# Antibody Fv design against Fe-S-cluster-containing hydrogenase component 2

Target, Fe-S-cluster-containing hydrogenase component 2 from Peptococcaceae: MLTVNEKLCTGCRICEQVCSMEHHREFNAGLSRIKIASKWPEEEKVILCRQCKAQSCIKACPQGALTFNGFVVLDNDRCDSCGKCLEACPFGFNLKDKENKPLFCDTCQGNYQCVNWCPSKAIRKGGE

Starting Fv, numbered sequentially along each chain: VH: EVQLVQSGAEVKKPGSSVKVSCKASGYTLSDDNYNWVRQAPGQGLEWMGEIINVNDFAFYAQKFQGRVTITADKSTSTAYMELSSLRSEDTAVYYCARQEVSEEEPTGMQYWGQGTTVTVSS VL: DIQMTQSPSSLSASVGDRVTITCRISENIYNYLAWYQQKPGKAPKLLIYAANKLEDGVPSRFSGSGSGTDFTLTISSLQPEDFATYYCQHGFNRRNTFGQGTKLEIK

Backbone model:
């Protein structure tokens, strides 16, 4: 899916802006499905859904609102914003919108905007 | 390989606090989570909480919520557990343990510290 | 809250015996179960993770089985170094819990 080399990340946050523009037609980091957690005396940490085969988030959803189709898919109508999926993630993925619904990466339906716009190439498509 | 070395034994009075350290050396994965597990004399293992390496968020067992604080210092590869308002029933061996998390499947706690004995007595 | 029941609480066996320890959980935890061995005065040691996966360096006489709510640790031919206390542990949905332990003693 997506791979991240955090040692290359400069913390510019362009990935957050292009992600929110692709999904919501606005530059709003709070709606991004990728987030840079600033640790700037140390390397930056990138918060992004890993698209795990373990699928702990899907298993934890009491409403059955999550499925997997190459990436995690949220059914907004079934989701009751309980946050159990985010709590269950072993990697600490915790991105959510203003309604407390999870913001899972969907690859921009193949467009990979965060990969295209990362100037240091810290974010890449899986397999390379 | 990975070694977890904990701080030394402590004797504490009721009502005080204790802070136990756990220093990691050797190979370290960025996806590791530090766990704290205690064992009272003659009793079984009791999970206290964990800290997630990626975002430094901590989660606590309900029994310890409000009394335990788990933190990490990435620059020294050291995790800390602080337990406040100590009582005699908090007398136990306190272990740190690292869990190497995986995208493929659930994991267990692969690496354990030697344990730190905390004795609470007047 | 999730209830875990580990059975038996203690067990006497001889070298060469086949030993079975069970762990039952009140809710479906899928395969989010691990088994640990602890010898007196020492930290626990991971044996099995993901219900049935053998940790590196653990002898193949140890095996795990089960899913959902019922899990089993099996030692196929007990060795002298296997006399210890065994714990199951689940980690589904941040509800980490250990079983109460099974003390395995020499007969």
């Amino acid at each position: 899916m997506l791979t991240v080399n955090e040692k290359l990340c400069t913390g510019c946050r362009i990935c957050e802006q292009v992600c929110s523009m692709e999904h919501h037609r606005e530059f709003n980091a709070g709606l991004s499905r990728i987030k840079i957690a600033s640790k700037w005396p140390e390397e930056e940490k990138v918060i992004l859904c890993r698209q795990c085969k373990a699928q702990s988030c899907i298993k934890a959803c009491p409403q059955g609102a999550l499925t997997f189709n190459g990436f995690v898919v949220l059914d907004n109508d079934r989701c009751d914003s309980c946050g159990k999926c985010l709590e269950a993630c072993p990697f600490g993925f915790n991105l959510k919108d203003k309604e407390n619904k999870p913001l899972f990466c969907d690859t921009c339906q193949g467009n990979y905007q965060c990969v295209n716009w990362c100037p240091s190439k810290a974010i890449r498509k899986g397999g390379e | 390989e990975v070694q977890l070395v904990q701080s030394g034994a402590e004797v504490k009075k009721p009502g005080s606090s204790v802070k136990v350290s756990c220093k990691a050396s050797g190979y370290t994965l960025s996806d590791d989570n530090y766990n704290w597990v205690r064992q009272a004399p003659g009793q079984g293992l009791e999970w206290m909480g964990e800290i997630i390496n990626v975002n430094d968020f901590a989660f606590y067992a309900q029994k310890f919520q409000g009394r335990v604080t788990i933190t990490a210092d990435k620059s020294t590869s050291t995790a800390y557990m602080e337990l406040s308002s100590l009582r005699s029933e908090d007398t136990a061996v306190y272990y740190c343990a690292r869990q190497e998390v995986s995208e493929e499947e659930p994991t267990g706690m692969q690496y354990w510290g030697q344990g730190t004995t905390v004795t609470v007595s007047s | 809250d999730i209830q875990m029941t580990q059975s038996p609480s203690s067990l006497s066996a001889s070298v060469g015996d086949r030993v079975t320890i069970t762990c039952r959980i009140s809710e479906n935890i899928y395969n989010y179960l691990a088994w640990y061995q602890q010898k007196p005065g020492k930290a626990p040691k991971l044996l099995i993770y993901a219900a049935n996966k053998l940790e590196d360096g653990v002898p193949s006489r140890f095996s795990g089985s089960g899913s959902g709510t019922d899990f089993t640790l099996t030692i196929s031919s007990l060795q002298p170094e296997d006399f210890a206390t065994y714990y199951c542990q689940h980690g589904f949905n941040r509800r980490n819990t250990f079983g109460q332990g099974t003390k395995l003693e020499i007969k």

All structures and outcomes here are model predictions rather than experimental results.

Trial 1. Following VH F57Q/VL N93I, the complex was predicted to be more stable. VH position 57, in CDR-H2, only grazed target Asn94 with either side chain. In CDR-L3, VL Asn93 had brushed target Ala60, Lys84 and Ala88, whereas isoleucine packed against Ala60. That nonpolar contact plausibly helped, though the mutations were not separated. Both were carried forward.

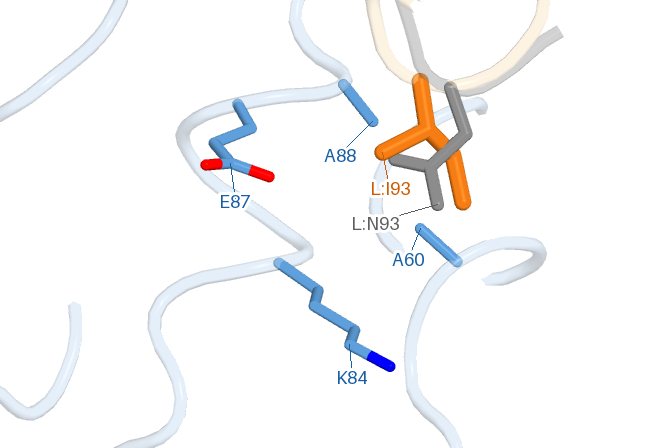
VL N93I near target Ala60, Lys84, Glu87 and Ala88, with the old side chain gray, the new one orange and target residues blue. These views use one predicted model apiece and draw its polar contacts as dashes; the text goes by what most predictions agree on, which may be fewer bonds.

Trial 2. The modelled interaction of VH V54I/VL Y30I lost strength against the running best, which was retained. VH position 54, in CDR-H2, stayed in marginal contact around target Lys45 and Phe91. VL Ile30, in CDR-L1, rested on target Lys59 as the tyrosine had. The contacts offered no clear explanation.

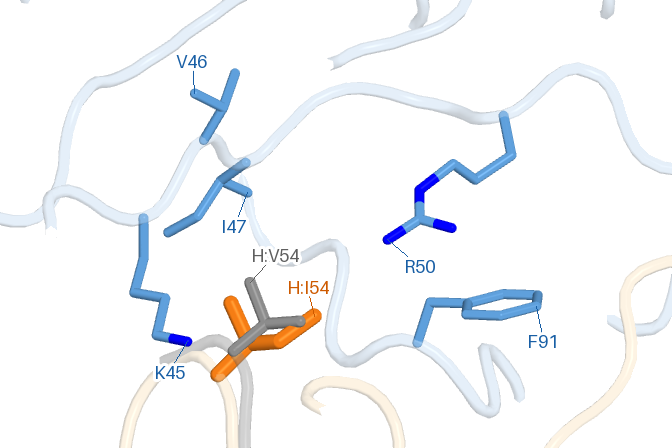
VH V54I near target Lys45, Val46, Ile47, Arg50 and Phe91.

Trial 3. The predicted interface for VL Y30D/R94I was far worse than that of the running best, and the pair was dropped. VL Tyr30 had lain against target Lys59, and VL Arg94, in CDR-L3, had hydrogen-bonded to the backbone of target Glu87 and Cys89. The variant could not be placed reliably. Isoleucine has no side-chain hydrogen-bond donor and aspartate little nonpolar surface, so either could have contributed.

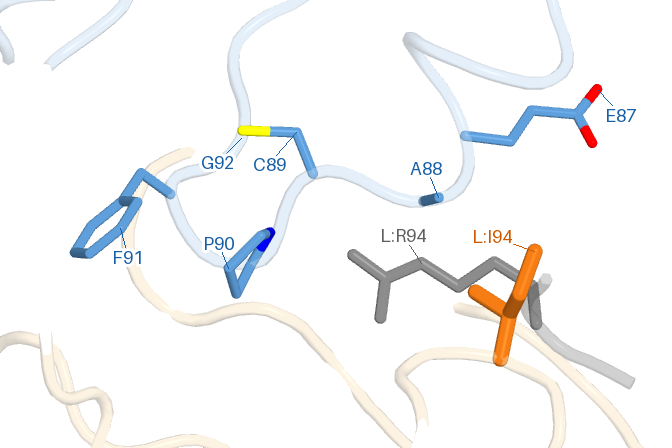
VL R94I near target Glu87, Cys89 and neighboring residues.

Trial 4. The VH S102L/VL Y30P variant's predicted engagement with the target faded sharply, and it was discarded. VH Ser102, in CDR-H3, had only skimmed target Phe91. No dependable binding position emerged. Proline may have distorted CDR-L1 while removing the ring beside target Lys59, or leucine may have crowded CDR-H3.

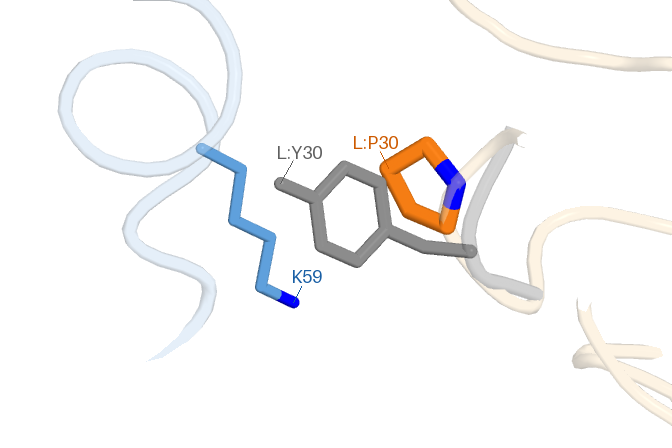
VL Y30P near target Lys59.

Trial 5. Predicted binding after VH E104Q/VL R94W was greatly reduced, so neither mutation was kept. VH Glu104, in CDR-H3, had formed a salt bridge with target Lys53, which neutral glutamine cannot make. Tryptophan is also a poor substitute for arginine's flexible reach and multiple donors toward the target backbone. The variant's placement was too uncertain to check either explanation.

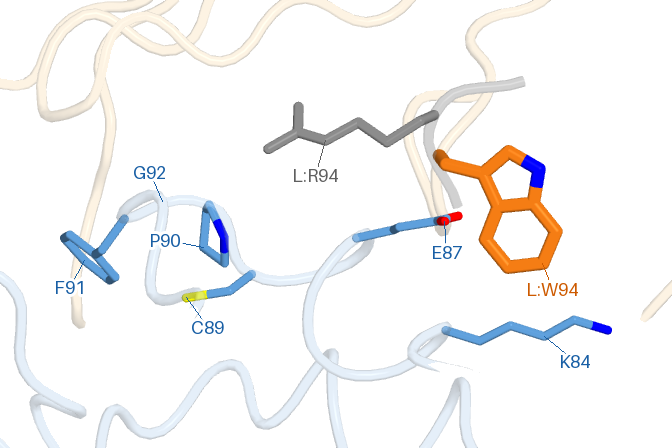
VL R94W near target Lys84, Glu87, Cys89 and Pro90.

Trial 6. VH S102A/VL R94P appeared detrimental to predicted binding and was rejected. VH Ala102 remained at the fringe of target Phe91. VL Pro94 lost the hydrogen bonds to target Glu87 and Cys89, a likely cost. Packing also disappeared from VH Asp31, Glu103 and Glu104 onto target Phe91, Arg50 and Lys53, respectively.

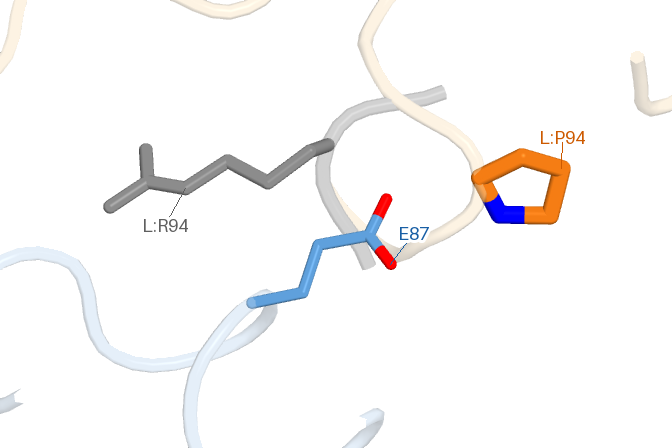
VL R94P near target Glu87, with the old binder laid onto the new pose.

Trial 7. With VH S30T/N55L, the modelled complex was less stable, and the running best stood. VH position 30, in CDR-H1, remained peripheral. VH Asn55, in CDR-H2, had hydrogen-bonded to the backbone of target Gly92, while leucine instead packed on target Ile47, Gly92 and Asn94. VH Lys74 also lost a backbone hydrogen bond to target Glu42. The added packing apparently did not repay these polar losses.

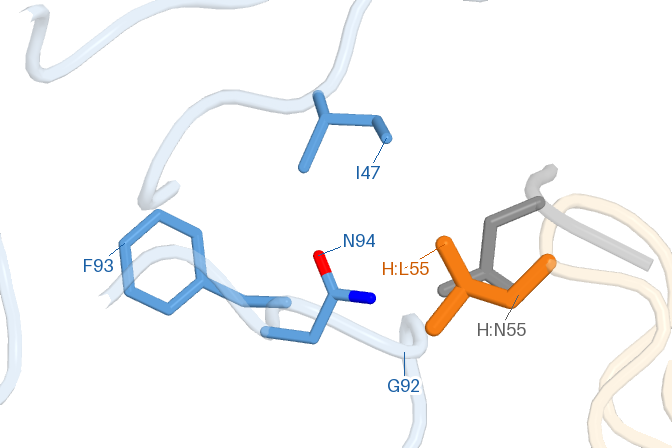
VH N55L near target Ile47, Gly92, Phe93 and Asn94.

Trial 8. The computed interaction of VH V54A/VL Y30V was weaker than that of the running best, and it was set aside. VH Ala54 made only faint contacts, and VL Val30 still met target Lys59. Target Lys45 gained a hydrogen bond with VH Asn53 and a salt bridge with VH Asp56, but VH Lys74 lost its hold on target Glu42 and Lys45. As in trial 2, a branched aliphatic residue may have covered the lysine's chain less well than tyrosine, though VH position 54 changed both times.

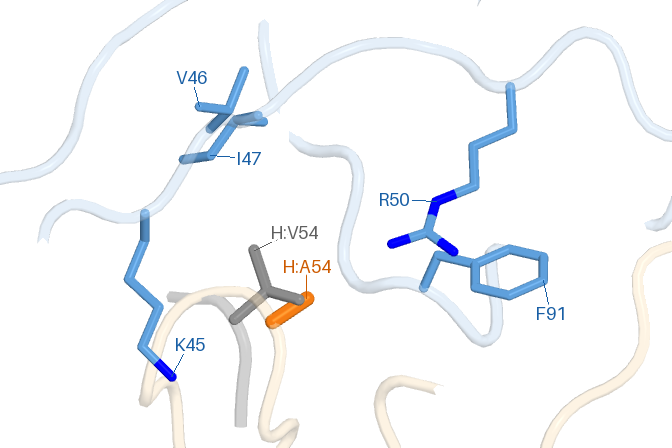
VH V54A near target Lys45, Val46, Ile47, Arg50 and Phe91.

Trial 9. For VL F92L/R95P, the predicted interface was better, and this variant became the running best. In CDR-L3, VL Leu92 kept the packing on target Lys59 and Ala60, while VL position 95 had no persistent contact before or after. VL Arg94 traded packing on target Glu87 for a backbone-to-backbone hydrogen bond with it. VH Ile52 and Asn55 gained packing on target Gly92 and Ile47, respectively. Proline may have braced the loop, or leucine may have let it seat better.

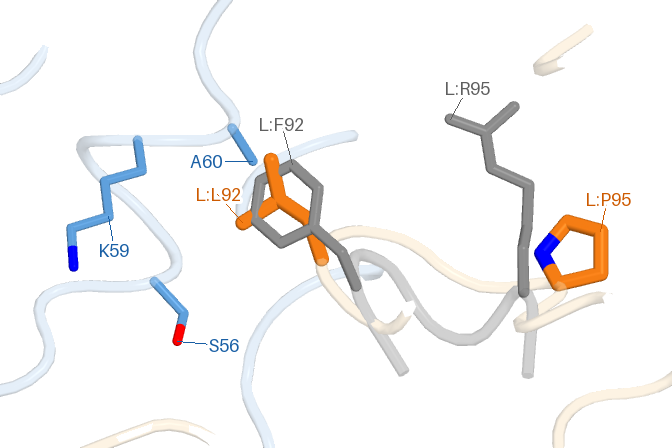
VL F92L/R95P with target Ser56, Lys59 and Ala60.

Trial 10. The VH S102L/VL I93N variant's modelled engagement weakened, and it was not adopted. VH Leu102 hardly reached target Phe91. Restoring VL Asn93 gave up isoleucine's packing on target Ala60 and Lys84, and VH Ile52, Asn55 and Glu104 also lost packing. Together with trial 1, this suggested that VL position 93 benefits from a nonpolar side chain.

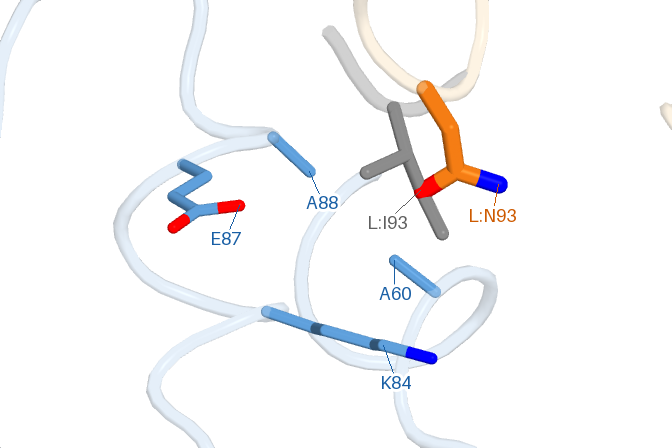
VL I93N near target Ala60, Lys84, Glu87 and Ala88.

Trial 11. Predicted binding after VH N55S/E104N was about unchanged, so the running best stayed. VH Ser55 left target Ile47 but hydrogen-bonded to the backbone of target Phe91 and Gly92, preserving the polar link that leucine had lost. VH Asn104 gave up the salt bridge to target Lys53. That bridge was either dispensable or offset by gains, which included VH Val54 packing on target Phe91 and VL Leu92 on target Ser56.

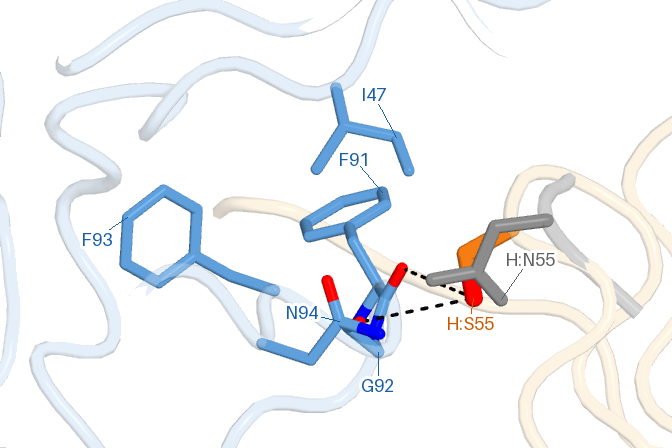
VH N55S near target Ile47, Phe91, Gly92, Phe93 and Asn94.

Trial 12. VH I52V/V54K appeared inconsequential for predicted binding and was not carried forward. In CDR-H2, the smaller VH Val52 kept the packing on target Phe91 and Gly92. VH Lys54 replaced valine's glancing contacts with a salt bridge to target Glu6. The cost of stripping water from both charges may have cancelled its benefit.

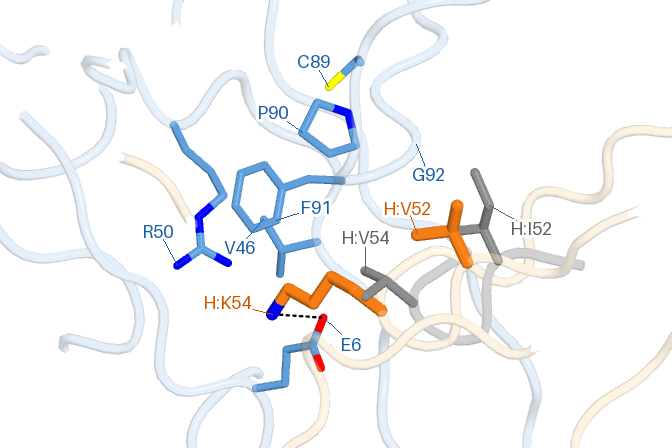
VH I52V/V54K near target Glu6, Phe91, Gly92 and surrounding residues.

Trial 13. Following VH N33Y/VL L92R, the complex was predicted to be far less stable, and both mutations were dropped. VH Asn33, in CDR-H1, had hydrogen-bonded to the backbone of target Pro90, and VL Leu92 had sat against target Lys59 and Ala60. The variant had no trustworthy placement. Tyrosine may have been too bulky to keep that bond, and arginine would have brought positive charge beside a lysine.

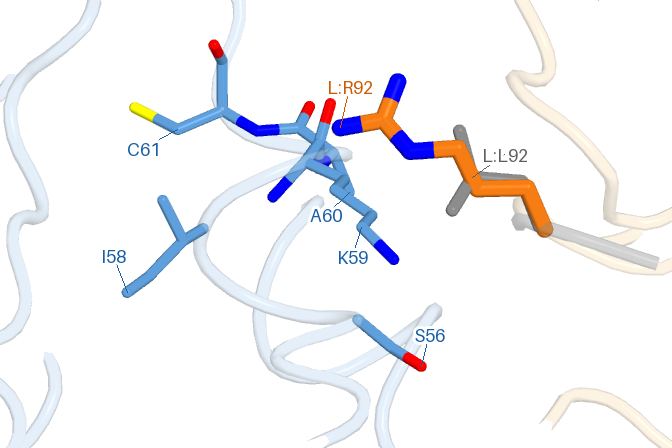
VL L92R near target Ser56, Ile58, Lys59, Ala60 and Cys61, with the variant laid onto the earlier design's pose.

Trial 14. The modelled interaction of VH F59Q/VL L92V lost much strength, leaving the running best in place. VH Gln59, in CDR-H2, kept phenylalanine's packing on target Glu87 and added a hydrogen bond to its backbone. However, the shorter VL Val92 no longer packed on target Ala60, and neither did VL Ile93. VL Arg94 lost its backbone-to-backbone bond with target Glu87, and VH Asn55 its packing on target Ile47. Valine may have unseated CDR-L3, although glutamine could share the blame.

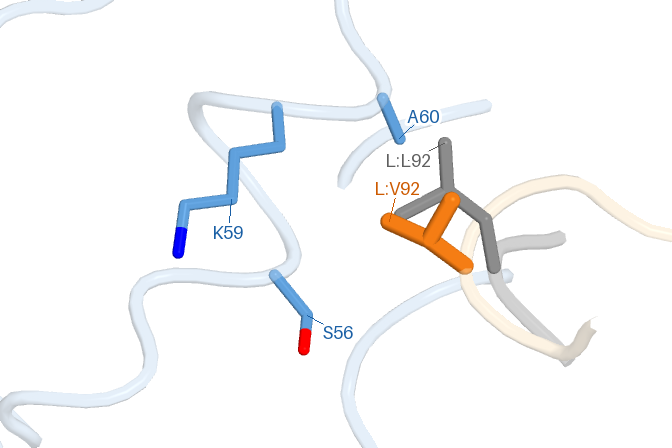
VL L92V near target Ser56, Lys59 and Ala60.

Trial 15. The predicted interface for VH F59Y/E104N was about equal to that of the running best, which was kept. VH Tyr59 exchanged packing on target Glu87 for a hydrogen bond to the backbone of target Leu86. VH Gln57 gained packing on target Gly92, while VH Asn55 and Asp56 lost some. VH Asn104 again gave up the bridge to target Lys53 without net cost, suggesting that it contributed little.

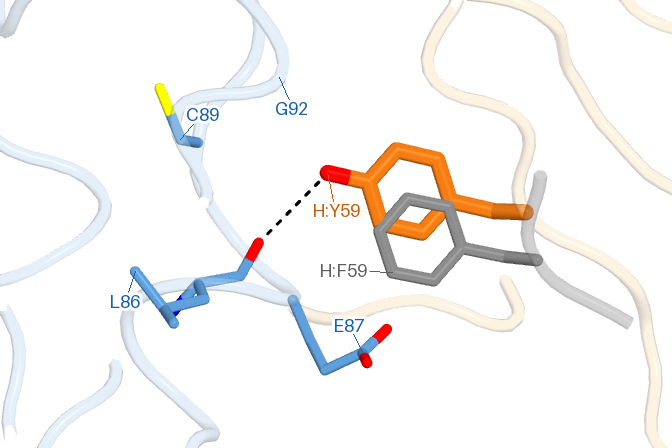
VH F59Y near target Leu86, Glu87, Cys89 and Gly92.

The overall best design came from trial 9 and carried VH F57Q and VL F92L/N93I/R95P. It was predicted to bind far better than the starting Fv, with a confidently modelled interface.

Final sequence: VH: EVQLVQSGAEVKKPGSSVKVSCKASGYTLSDDNYNWVRQAPGQGLEWMGEIINVNDQAFYAQKFQGRVTITADKSTSTAYMELSSLRSEDTAVYYCARQEVSEEEPTGMQYWGQGTTVTVSS VL: DIQMTQSPSSLSASVGDRVTITCRISENIYNYLAWYQQKPGKAPKLLIYAANKLEDGVPSRFSGSGSGTDFTLTISSLQPEDFATYYCQHGLIRPNTFGQGTKLEIK

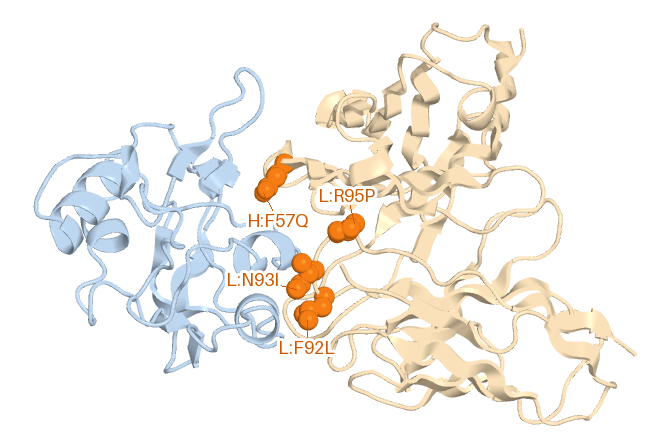
The final complex, with the target pale blue, the binder pale orange and side chains that differ from the start as orange spheres.

The predictions favored nonpolar cover for the target helix bearing Lys59 and Ala60: tyrosine at VL 30, leucine at VL 92 and isoleucine at VL 93, with proline at VL 95 as possible loop support. They also favored hydrogen bonds to the target's backbone, from VL Arg94 to Glu87 and Cys89, from VH Asn33 to Pro90, and from asparagine or serine at VH 55 to Gly92.

Other contacts in the final model were never varied. VH Val101 packed on target Pro90 and Phe91, VL Tyr32 hydrogen-bonded to target Ser56, and VH Glu103 and Asp56 formed salt bridges with target Arg50 and Lys39, respectively. VH positions 52, 54 and 104 tolerated some substitutions.

The predictions argued against replacing VL Tyr30 or Arg94, placing arginine or valine at VL 92, and trading the hydrogen bonds of VH 33 or 55 for bulk. Every trial changed two residues, so these single-position preferences remain inferences.